The target is subunit IIB of a PTS sugar transporter from Treponema phagedenis, with this sequence: MKILIVCGSGLGSSFMMEMNVKNILEAEGISGIEVDHTDLSSAKGMQADLYIGTRDITNQFTDFPGEILSLSNMIDKDYIKTELLKKLKEMNVI

The binder is an antibody Fv, which starts as: VH: QVQLVQSGAEVKKPGASVKVSCKASGYTIRNALIHWVRQAPGQGLEWIGEFDPSKDERNYNEKFKSKATMTVDTSTNTAYMELSSLRSEDTAVYYCASLVIDSSGDPYEYWGQGTLVTVSS VL: DIQMTQSPSSLSASVGDRVTITCSASSSVGVLYWYQQKPGKAPKLLIYDASYLMSGVPSRFSGSGSGTDYTFTISSLQPEDIATYYCQQESNYTYTFGQGTKVEIK

Structure prediction before any mutation:
Amino acid sequence: MKILIVCGSGLGSSFMMEMNVKNILEAEGISGIEVDHTDLSSAKGMQADLYIGTRDITNQFTDFPGEILSLSNMIDKDYIKTELLKKLKEMNVI
Amino acid sequence: QVQLVQSGAEVKKPGASVKVSCKASGYTIRNALIHWVRQAPGQGLEWIGEFDPSKDERNYNEKFKSKATMTVDTSTNTAYMELSSLRSEDTAVYYCASLVIDSSGDPYEYWGQGTLVTVSS
Amino acid sequence: DIQMTQSPSSLSASVGDRVTITCSASSSVGVLYWYQQKPGKAPKLLIYDASYLMSGVPSRFSGSGSGTDYTFTISSLQPEDIATYYCQQESNYTYTFGQGTKVEIK
Repeated sequence: MKILIVCGSGLGSSFMMEMNVKNILEAEGISGIEVDHTDLSSAKGMQADLYIGTRDITNQFTDFPGEILSLSNMIDKDYIKTELLKKLKEMNVI
Repeated sequence: QVQLVQSGAEVKKPGASVKVSCKASGYTIRNALIHWVRQAPGQGLEWIGEFDPSKDERNYNEKFKSKATMTVDTSTNTAYMELSSLRSEDTAVYYCASLVIDSSGDPYEYWGQGTLVTVSS
Repeated sequence: DIQMTQSPSSLSASVGDRVTITCSASSSVGVLYWYQQKPGKAPKLLIYDASYLMSGVPSRFSGSGSGTDYTFTISSLQPEDIATYYCQQESNYTYTFGQGTKVEIK
């Protein structure tokens, strides 16, 4: 399974969000998930099971072949954890 | 102990190249996001670029795209920045900085001590 | 490209004073950082994403703002806060520093 982080700001914020997602998965004992990041234009040519971004980015996801998670906050680890785990449960991954 | 140690000061003539090193201790540099920043004498900070070694992703300030090249040698845990076609206006202190996320998800940013590059004829 | 303008360029204040620095962008920015640079030293990141204090940074430092207008505040200036302060924006895979604000003690 693959999660793709789609960010338009830069590598600093992308790095932070990718690492927060990876750390949440590790802390919850969830294995077998690849996490990577890309910009919006490149994301159209990539396959992923789950695309994560802010609403201003994910609102542009009209034709992607996977699940979408829109986050309103890239810093709040508890919020990110809650939304990520909820989405993975909805997808029957956990 | 986490530390970034940069190579020593350099004096170069216009048209030459210089390669500044930035050696990390206490963490694996491949797992960090690296920034390069310069500061001309008496001036403010100027961002040069960022490099994510694990993704092989680089973004440069447009001003530096044809001048700067960022690399990492994972076997020596060292980041490098090479500057080509040096001019007198490239005289500055060059800093490397490293954004690291620990196992708890907490971010830390470490800076090297700076490397003075002087370009004079 | 986005231009970042800090105000004021320099200031002088007494120990215990409230100090406010502003940073204005030519267009909306994605992420805003605040840095402190003491004389002869490398910069230090104080604030991430406008208002998030980095670990170990004293609570007298704070930040606020969004879009194009950002504010950095020292609630009670201390002698060790003598430094130049820089804002930095992150947008469209590009970073830009403001010109800096030099803070001195009267």

The site on the target comprises the Cys7–Gly10 loop, the Leu11–Asn23 helix, the strand around His37, and Ile75 and Lys77. Binder residues are marked HC (heavy chain) or LC (light chain), unmarked residues are the target's, and numbering is sequential along each chain. All structures and binding effects are computed rather than measured, and may be mistaken. Each variant is made from the parent sequence, the best design so far, and only improvements are carried forward.

Problem: HC Ile101 rests against target Phe15, Met16 and Met19. How does HC Ile101→Val affect the predicted favourability of binding?

Solution: It is essentially unaffected. Valine loses Met16 but keeps Phe15 and Met19, which apparently suffices.

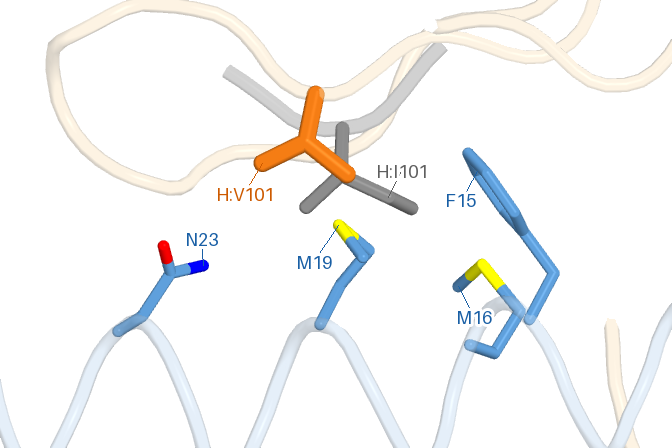
HC Ile101→Val, with the old side chain gray, the new one orange, and target Phe15, Met16, Met19 and Asn23 blue. These views use one predicted model apiece and draw its polar contacts as dashes; a bond that most other predictions lack is treated as absent in the text.

Problem: In CDR-H3, HC Ser104 grazes Asn23 and Lys77, and HC Pro107 lies on Met16. Would the binder bind better or worse after HC Ser104→Thr and HC Pro107→Trp?

Solution: Better, by prediction, and this becomes the parent sequence. Threonine remains peripheral, while tryptophan covers Phe15, Met16, Met19 and Asn20 and hydrogen-bonds to Asn20. Its broad ring plausibly suits this greasy helix face, though the changes are not separated here.

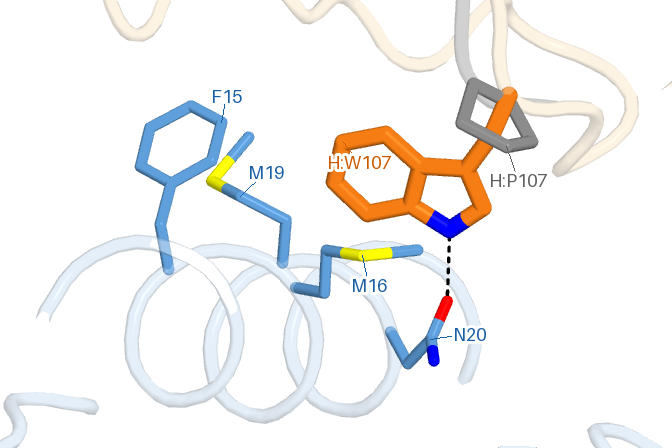
HC Pro107→Trp beside target Phe15, Met16, Met19 and Asn20.

Problem: HC Ile101 now touches Met19 and Asn23, and HC Trp107 spans the helix face. Is a variant with HC Ile101→Val and HC Trp107→Pro worse at binding than the parent sequence?

Solution: Yes, it is predicted to be worse. Valine meets Phe15 and Met19, but proline reaches only Met16. Since valine was tolerated earlier, losing the tryptophan is the likelier cause.

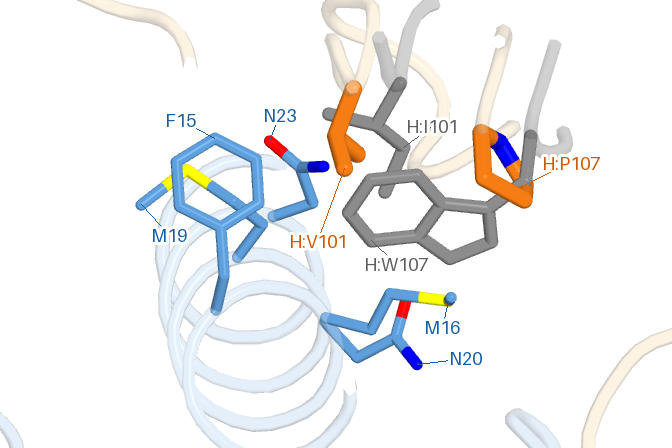
HC Ile101→Val and HC Trp107→Pro with target Phe15, Met16, Met19, Asn20 and Asn23.

Problem: HC Ala32 brushes Phe15, a residue HC Trp107 also covers. Do HC Ala32→Tyr and HC Trp107→Ser reduce the predicted affinity?

Solution: Yes, greatly. Tyrosine settles against Phe15, but serine hardly reaches Met16. The added ring probably cannot make up for the lost helix packing and Asn20 hydrogen bond.

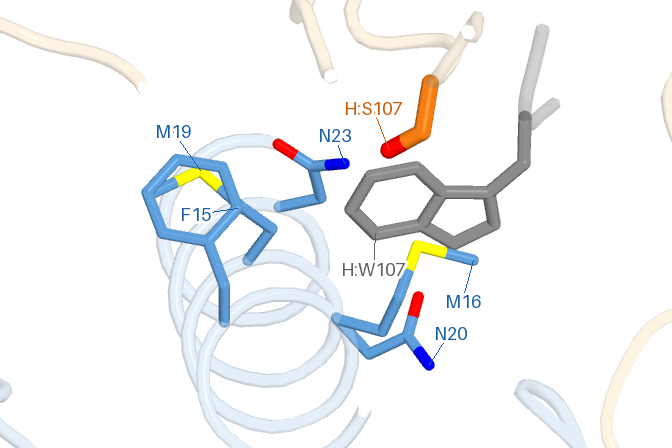
HC Trp107→Ser with target Phe15, Met16, Met19 and Asn20.

Problem: HC Glu57 contacts Leu11 and hydrogen-bonds to His37, while LC Ser91 skims Ser9. Which direction does predicted binding move with HC Glu57→Val and LC Ser91→Gln?

Solution: Sharply downward. Glutamine makes a backbone hydrogen bond with Ser9, and valine keeps Leu11 but cannot bond to His37. That loss may contribute, as may HC Trp107 parting from Phe15.

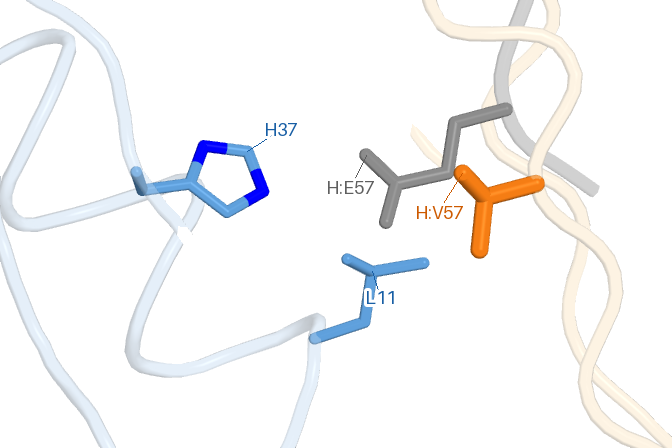
HC Glu57→Val near target Leu11 and His37.

Problem: HC Leu33 sits against Leu11 and Phe15, and LC Val31 lightly touches Ser9 and Ser13. How do HC Leu33→Asn and LC Val31→Phe affect the computed favourability of binding?

Solution: It goes down. Phenylalanine reaches Ser9, Ser13, Met17 and Ile75, but asparagine loses Leu11. A polar amide may suit that hydrophobic patch poorly, or the new ring may crowd its neighbours.

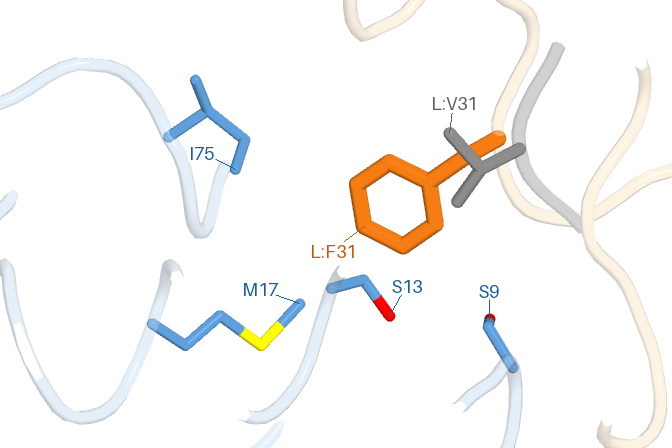
LC Val31→Phe among target Ser9, Ser13, Met17 and Ile75.

Problem: LC Asn92 hydrogen-bonds to Ser9, backbone to backbone. Would binding be better or worse after LC Asn92→Lys?

Solution: Neither, it is expected to be similar. Lysine keeps the same main-chain bond, so the side chain probably matters little.

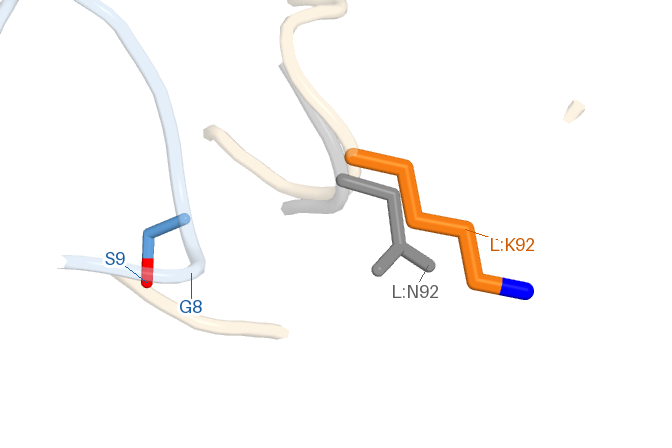
LC Asn92→Lys beside target Gly8 and Ser9.

Problem: HC Trp107 engages Phe15, Met16, Met19 and Asn20. Is the HC Trp107→Thr variant worse at binding than the parent sequence?

Solution: Yes, it is modelled as worse. Threonine retains only Met16, although HC Leu99 and HC Ile101 pick up Phe15. This lone change shows that tryptophan matters in this parent, probably through its size and hydrogen bond.

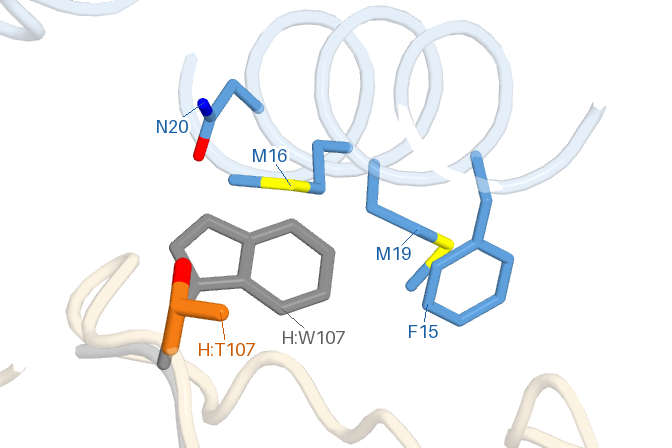
HC Trp107→Thr facing target Phe15, Met16, Met19 and Asn20.

Problem: HC Glu57 touches Leu11 and bonds to His37, while HC Ser103 grazes Asn23. Do HC Glu57→Val and HC Ser103→Ala reduce the expected affinity?

Solution: Yes, they reduce it. Valine keeps only Leu11, and alanine has no lasting contact. Both variants with this valine fare worse, which suggests the His37 hydrogen bond is valuable.

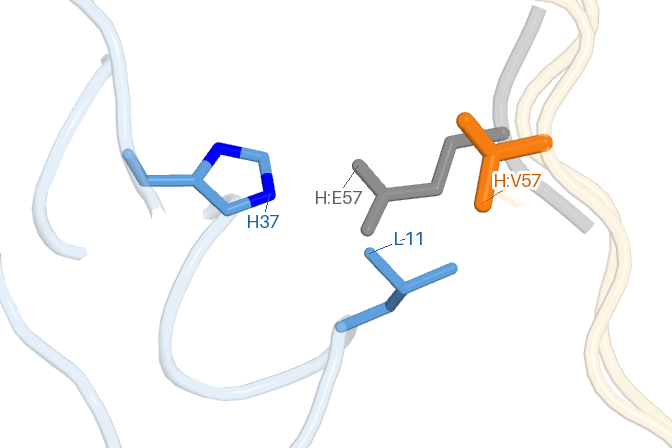
HC Glu57→Val with target Leu11 and His37.

Problem: HC Leu99 leans on Met16. Which direction does modelled binding move with HC Leu99→Arg?

Solution: Steeply downward. Arginine leaves Met16 and merely brushes Gly12 and Phe15, while HC Trp107 loses Phe15 and Met19. A charge here probably disrupts the hydrophobic cluster.

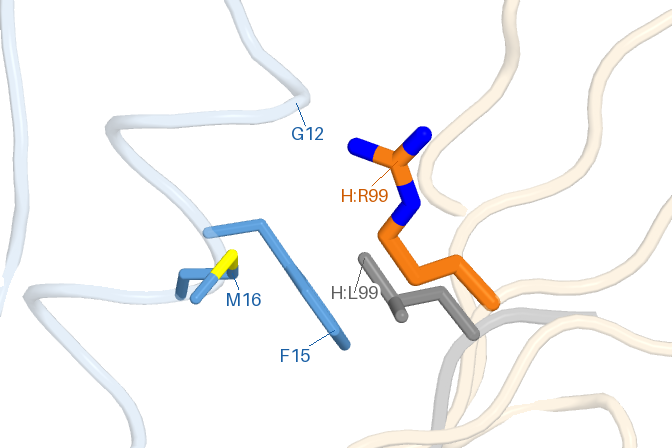
HC Leu99→Arg near target Gly12, Phe15 and Met16.

Problem: HC Ala32 just reaches Phe15, and HC Trp107 covers the helix and bonds to Asn20. How do HC Ala32→Trp and HC Trp107→Phe affect the predicted favourability of binding?

Solution: It goes down. HC Trp32 remains marginal. HC Phe107 covers the same residues as its predecessor but has no ring NH to offer Asn20. That bond may matter, though bulk at HC position 32 could also cost something.

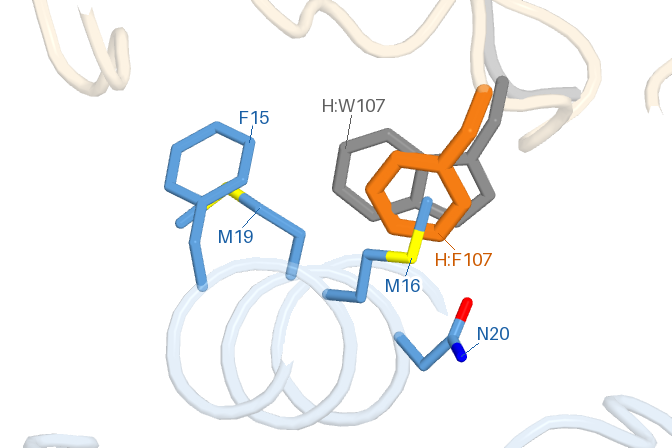
HC Trp107→Phe against target Phe15, Met16, Met19 and Asn20.

Problem: HC Gly105 skims Asn23 and Lys77. LC Tyr93 hydrogen-bonds to the Cys7 and Ser9 backbones and nestles against Ser9, Gly10, Leu11 and Asp39. Would binding be better or worse after HC Gly105→Thr and LC Tyr93→Arg?

Solution: Much worse, by prediction. Threonine only brushes Asn23. Arginine keeps the Ser9 bond and forms a salt bridge with Asp39, but the ring's packing and Cys7 bond vanish, as does the bond from HC Glu57 to His37. A charge pair seems a poor substitute for that fit.

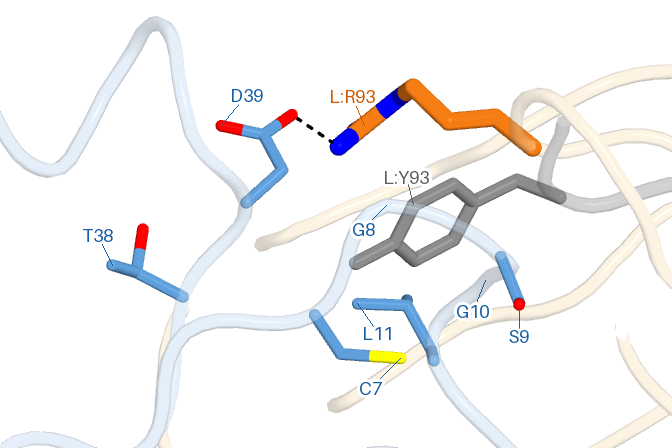
LC Tyr93→Arg with target Cys7 through Leu11, Thr38 and Asp39.

Problem: HC Leu99 contacts Met16, and HC Ile101 contacts Met19 and Asn23. Is a variant with HC Leu99→Trp and HC Ile101→Leu worse at binding than the parent sequence?

Solution: No, they are predicted to be comparable. Both positions keep their partners. Since tryptophan fits at HC position 99, arginine's trouble there was more likely charge than size.

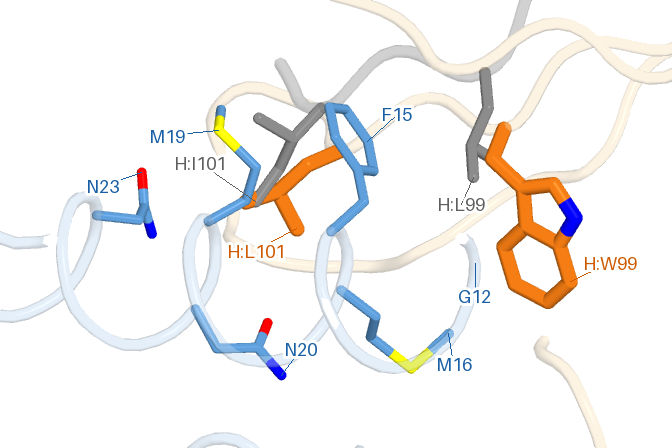
HC Leu99→Trp and HC Ile101→Leu with target Phe15, Met16, Met19 and Asn23.

Problem: HC Ala32 grazes Phe15, and LC Gly30 grazes Ser9. Do HC Ala32→Ile and LC Gly30→Ala reduce the computed affinity?

Solution: No, they leave it much as it is. Both contacts remain faint, consistent with positions on the rim of the interface.

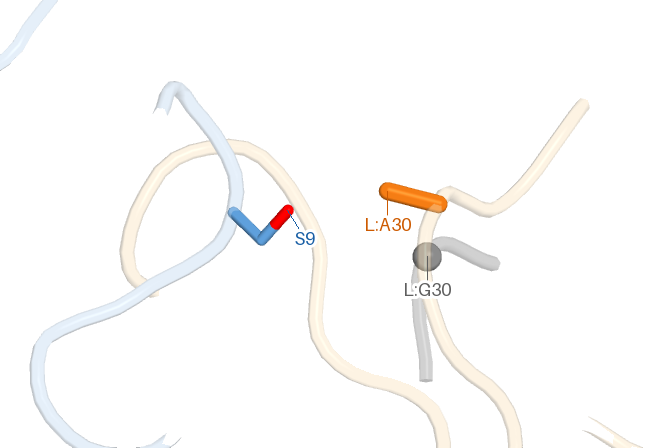
LC Gly30→Ala near target Ser9.

Problem: HC Asp52, in CDR-H2, lies against Phe15. Which direction does predicted binding move with HC Asp52→Trp?

Solution: Upward, and this variant becomes the parent sequence. Tryptophan contacts Leu11, Ser14, Phe15, Glu18 and His37, bridging helix and strand. It probably buries more surface, and removing a negative charge near Glu18 may also help.

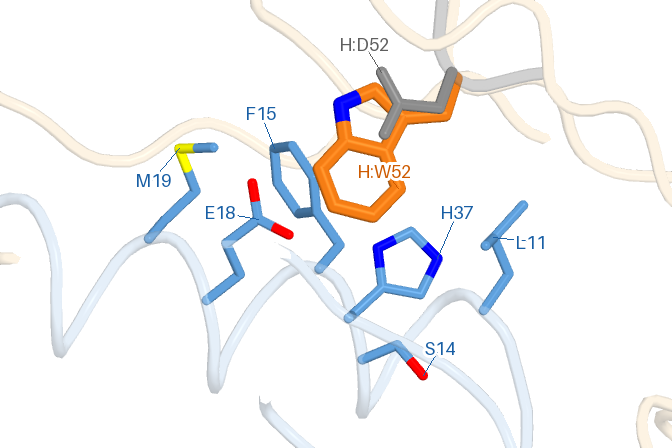
HC Asp52→Trp among target Leu11, Ser14, Phe15, Glu18 and His37.

Problem: HC Trp107 still covers Phe15, Met16, Met19 and Asn20, while LC Thr94 brushes Ser9. How do HC Trp107→Pro and LC Thr94→Arg affect the modelled favourability of binding?

Solution: It is about the same, so the parent sequence stays. Proline touches only Met16 and arginine remains peripheral, but HC Asn59 gains Leu11, HC Ile101 gains Phe15, and HC Asp102 bonds to Asn23. These gains or HC Trp52 may cushion the loss, though the contacts do not clearly explain it.

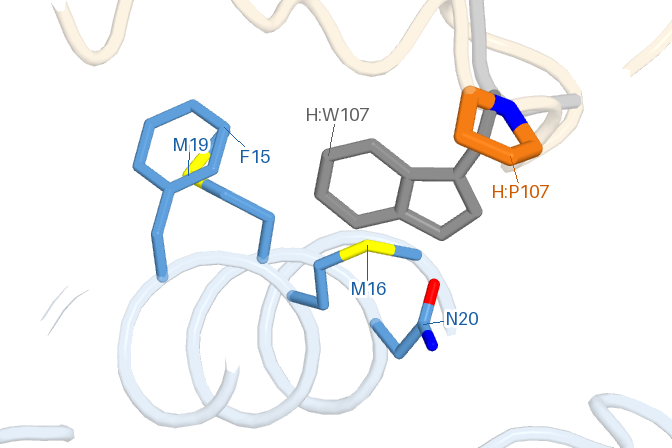
HC Trp107→Pro beside target Phe15, Met16, Met19 and Asn20.

Problem: The framework residue LC Tyr48 rests on Met16 and Ile75, and LC Tyr95 hydrogen-bonds to the Gly12 backbone. Would binding be better or worse after LC Tyr48→Gln and LC Tyr95→Leu?

Solution: Better, by prediction, and both changes are kept. Glutamine retains only Ile75, and leucine has no stable contact, so their own contacts do not explain the gain. Smaller side chains may let the interface settle: HC Asn59 meets Leu11, LC Asp49 meets Ile75, and HC Asp102 bonds to Asn23.

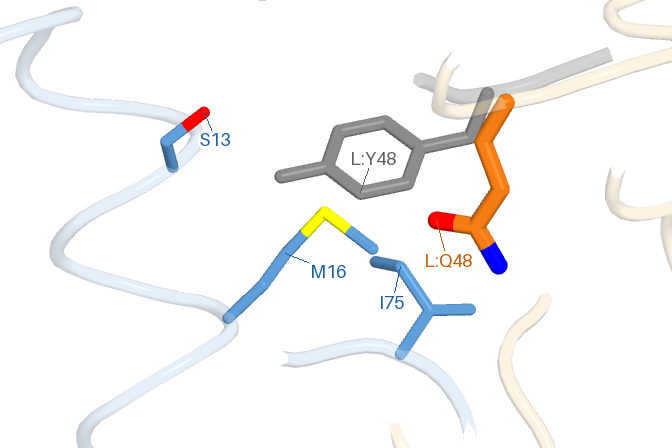
LC Tyr48→Gln with target Ser13, Met16 and Ile75.

This last variant is the best overall and is predicted to bind far better than the start, through a confidently modelled interface. It carries HC Asp52→Trp, HC Ser104→Thr, HC Pro107→Trp, LC Tyr48→Gln and LC Tyr95→Leu.

Final sequence: VH: QVQLVQSGAEVKKPGASVKVSCKASGYTIRNALIHWVRQAPGQGLEWIGEFWPSKDERNYNEKFKSKATMTVDTSTNTAYMELSSLRSEDTAVYYCASLVIDSTGDWYEYWGQGTLVTVSS VL: DIQMTQSPSSLSASVGDRVTITCSASSSVGVLYWYQQKPGKAPKLLIQDASYLMSGVPSRFSGSGSGTDYTFTISSLQPEDIATYYCQQESNYTLTFGQGTKVEIK

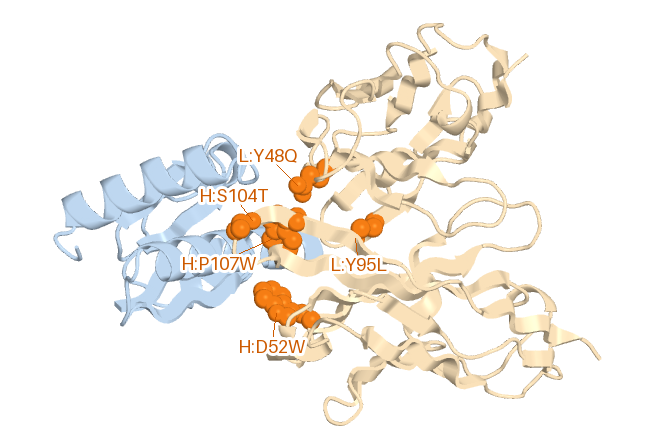
The final complex, with the target pale blue, the binder pale orange, and side chains that differ from the start as orange spheres.

Against this target, the predictions favour broad hydrophobic cover of the helix, anchored by hydrogen bonds. Tryptophan suits HC position 52, between Phe15 and His37, and HC position 107, over Met16, Met19 and Asn20, although the latter is dispensable in one variant carrying HC Trp52 and LC Arg94. HC positions 99 and 101 accept different nonpolar side chains. On the less direct evidence of paired changes, the predictions also favour keeping HC Leu33 on Leu11, HC Glu57 bonded to His37 and LC Tyr93 against the Cys7 loop, and adopting LC Gln48 together with LC Leu95. They disfavour arginine at HC position 99, and giving up close packing or an established hydrogen bond for a salt bridge or extra contact at the rim.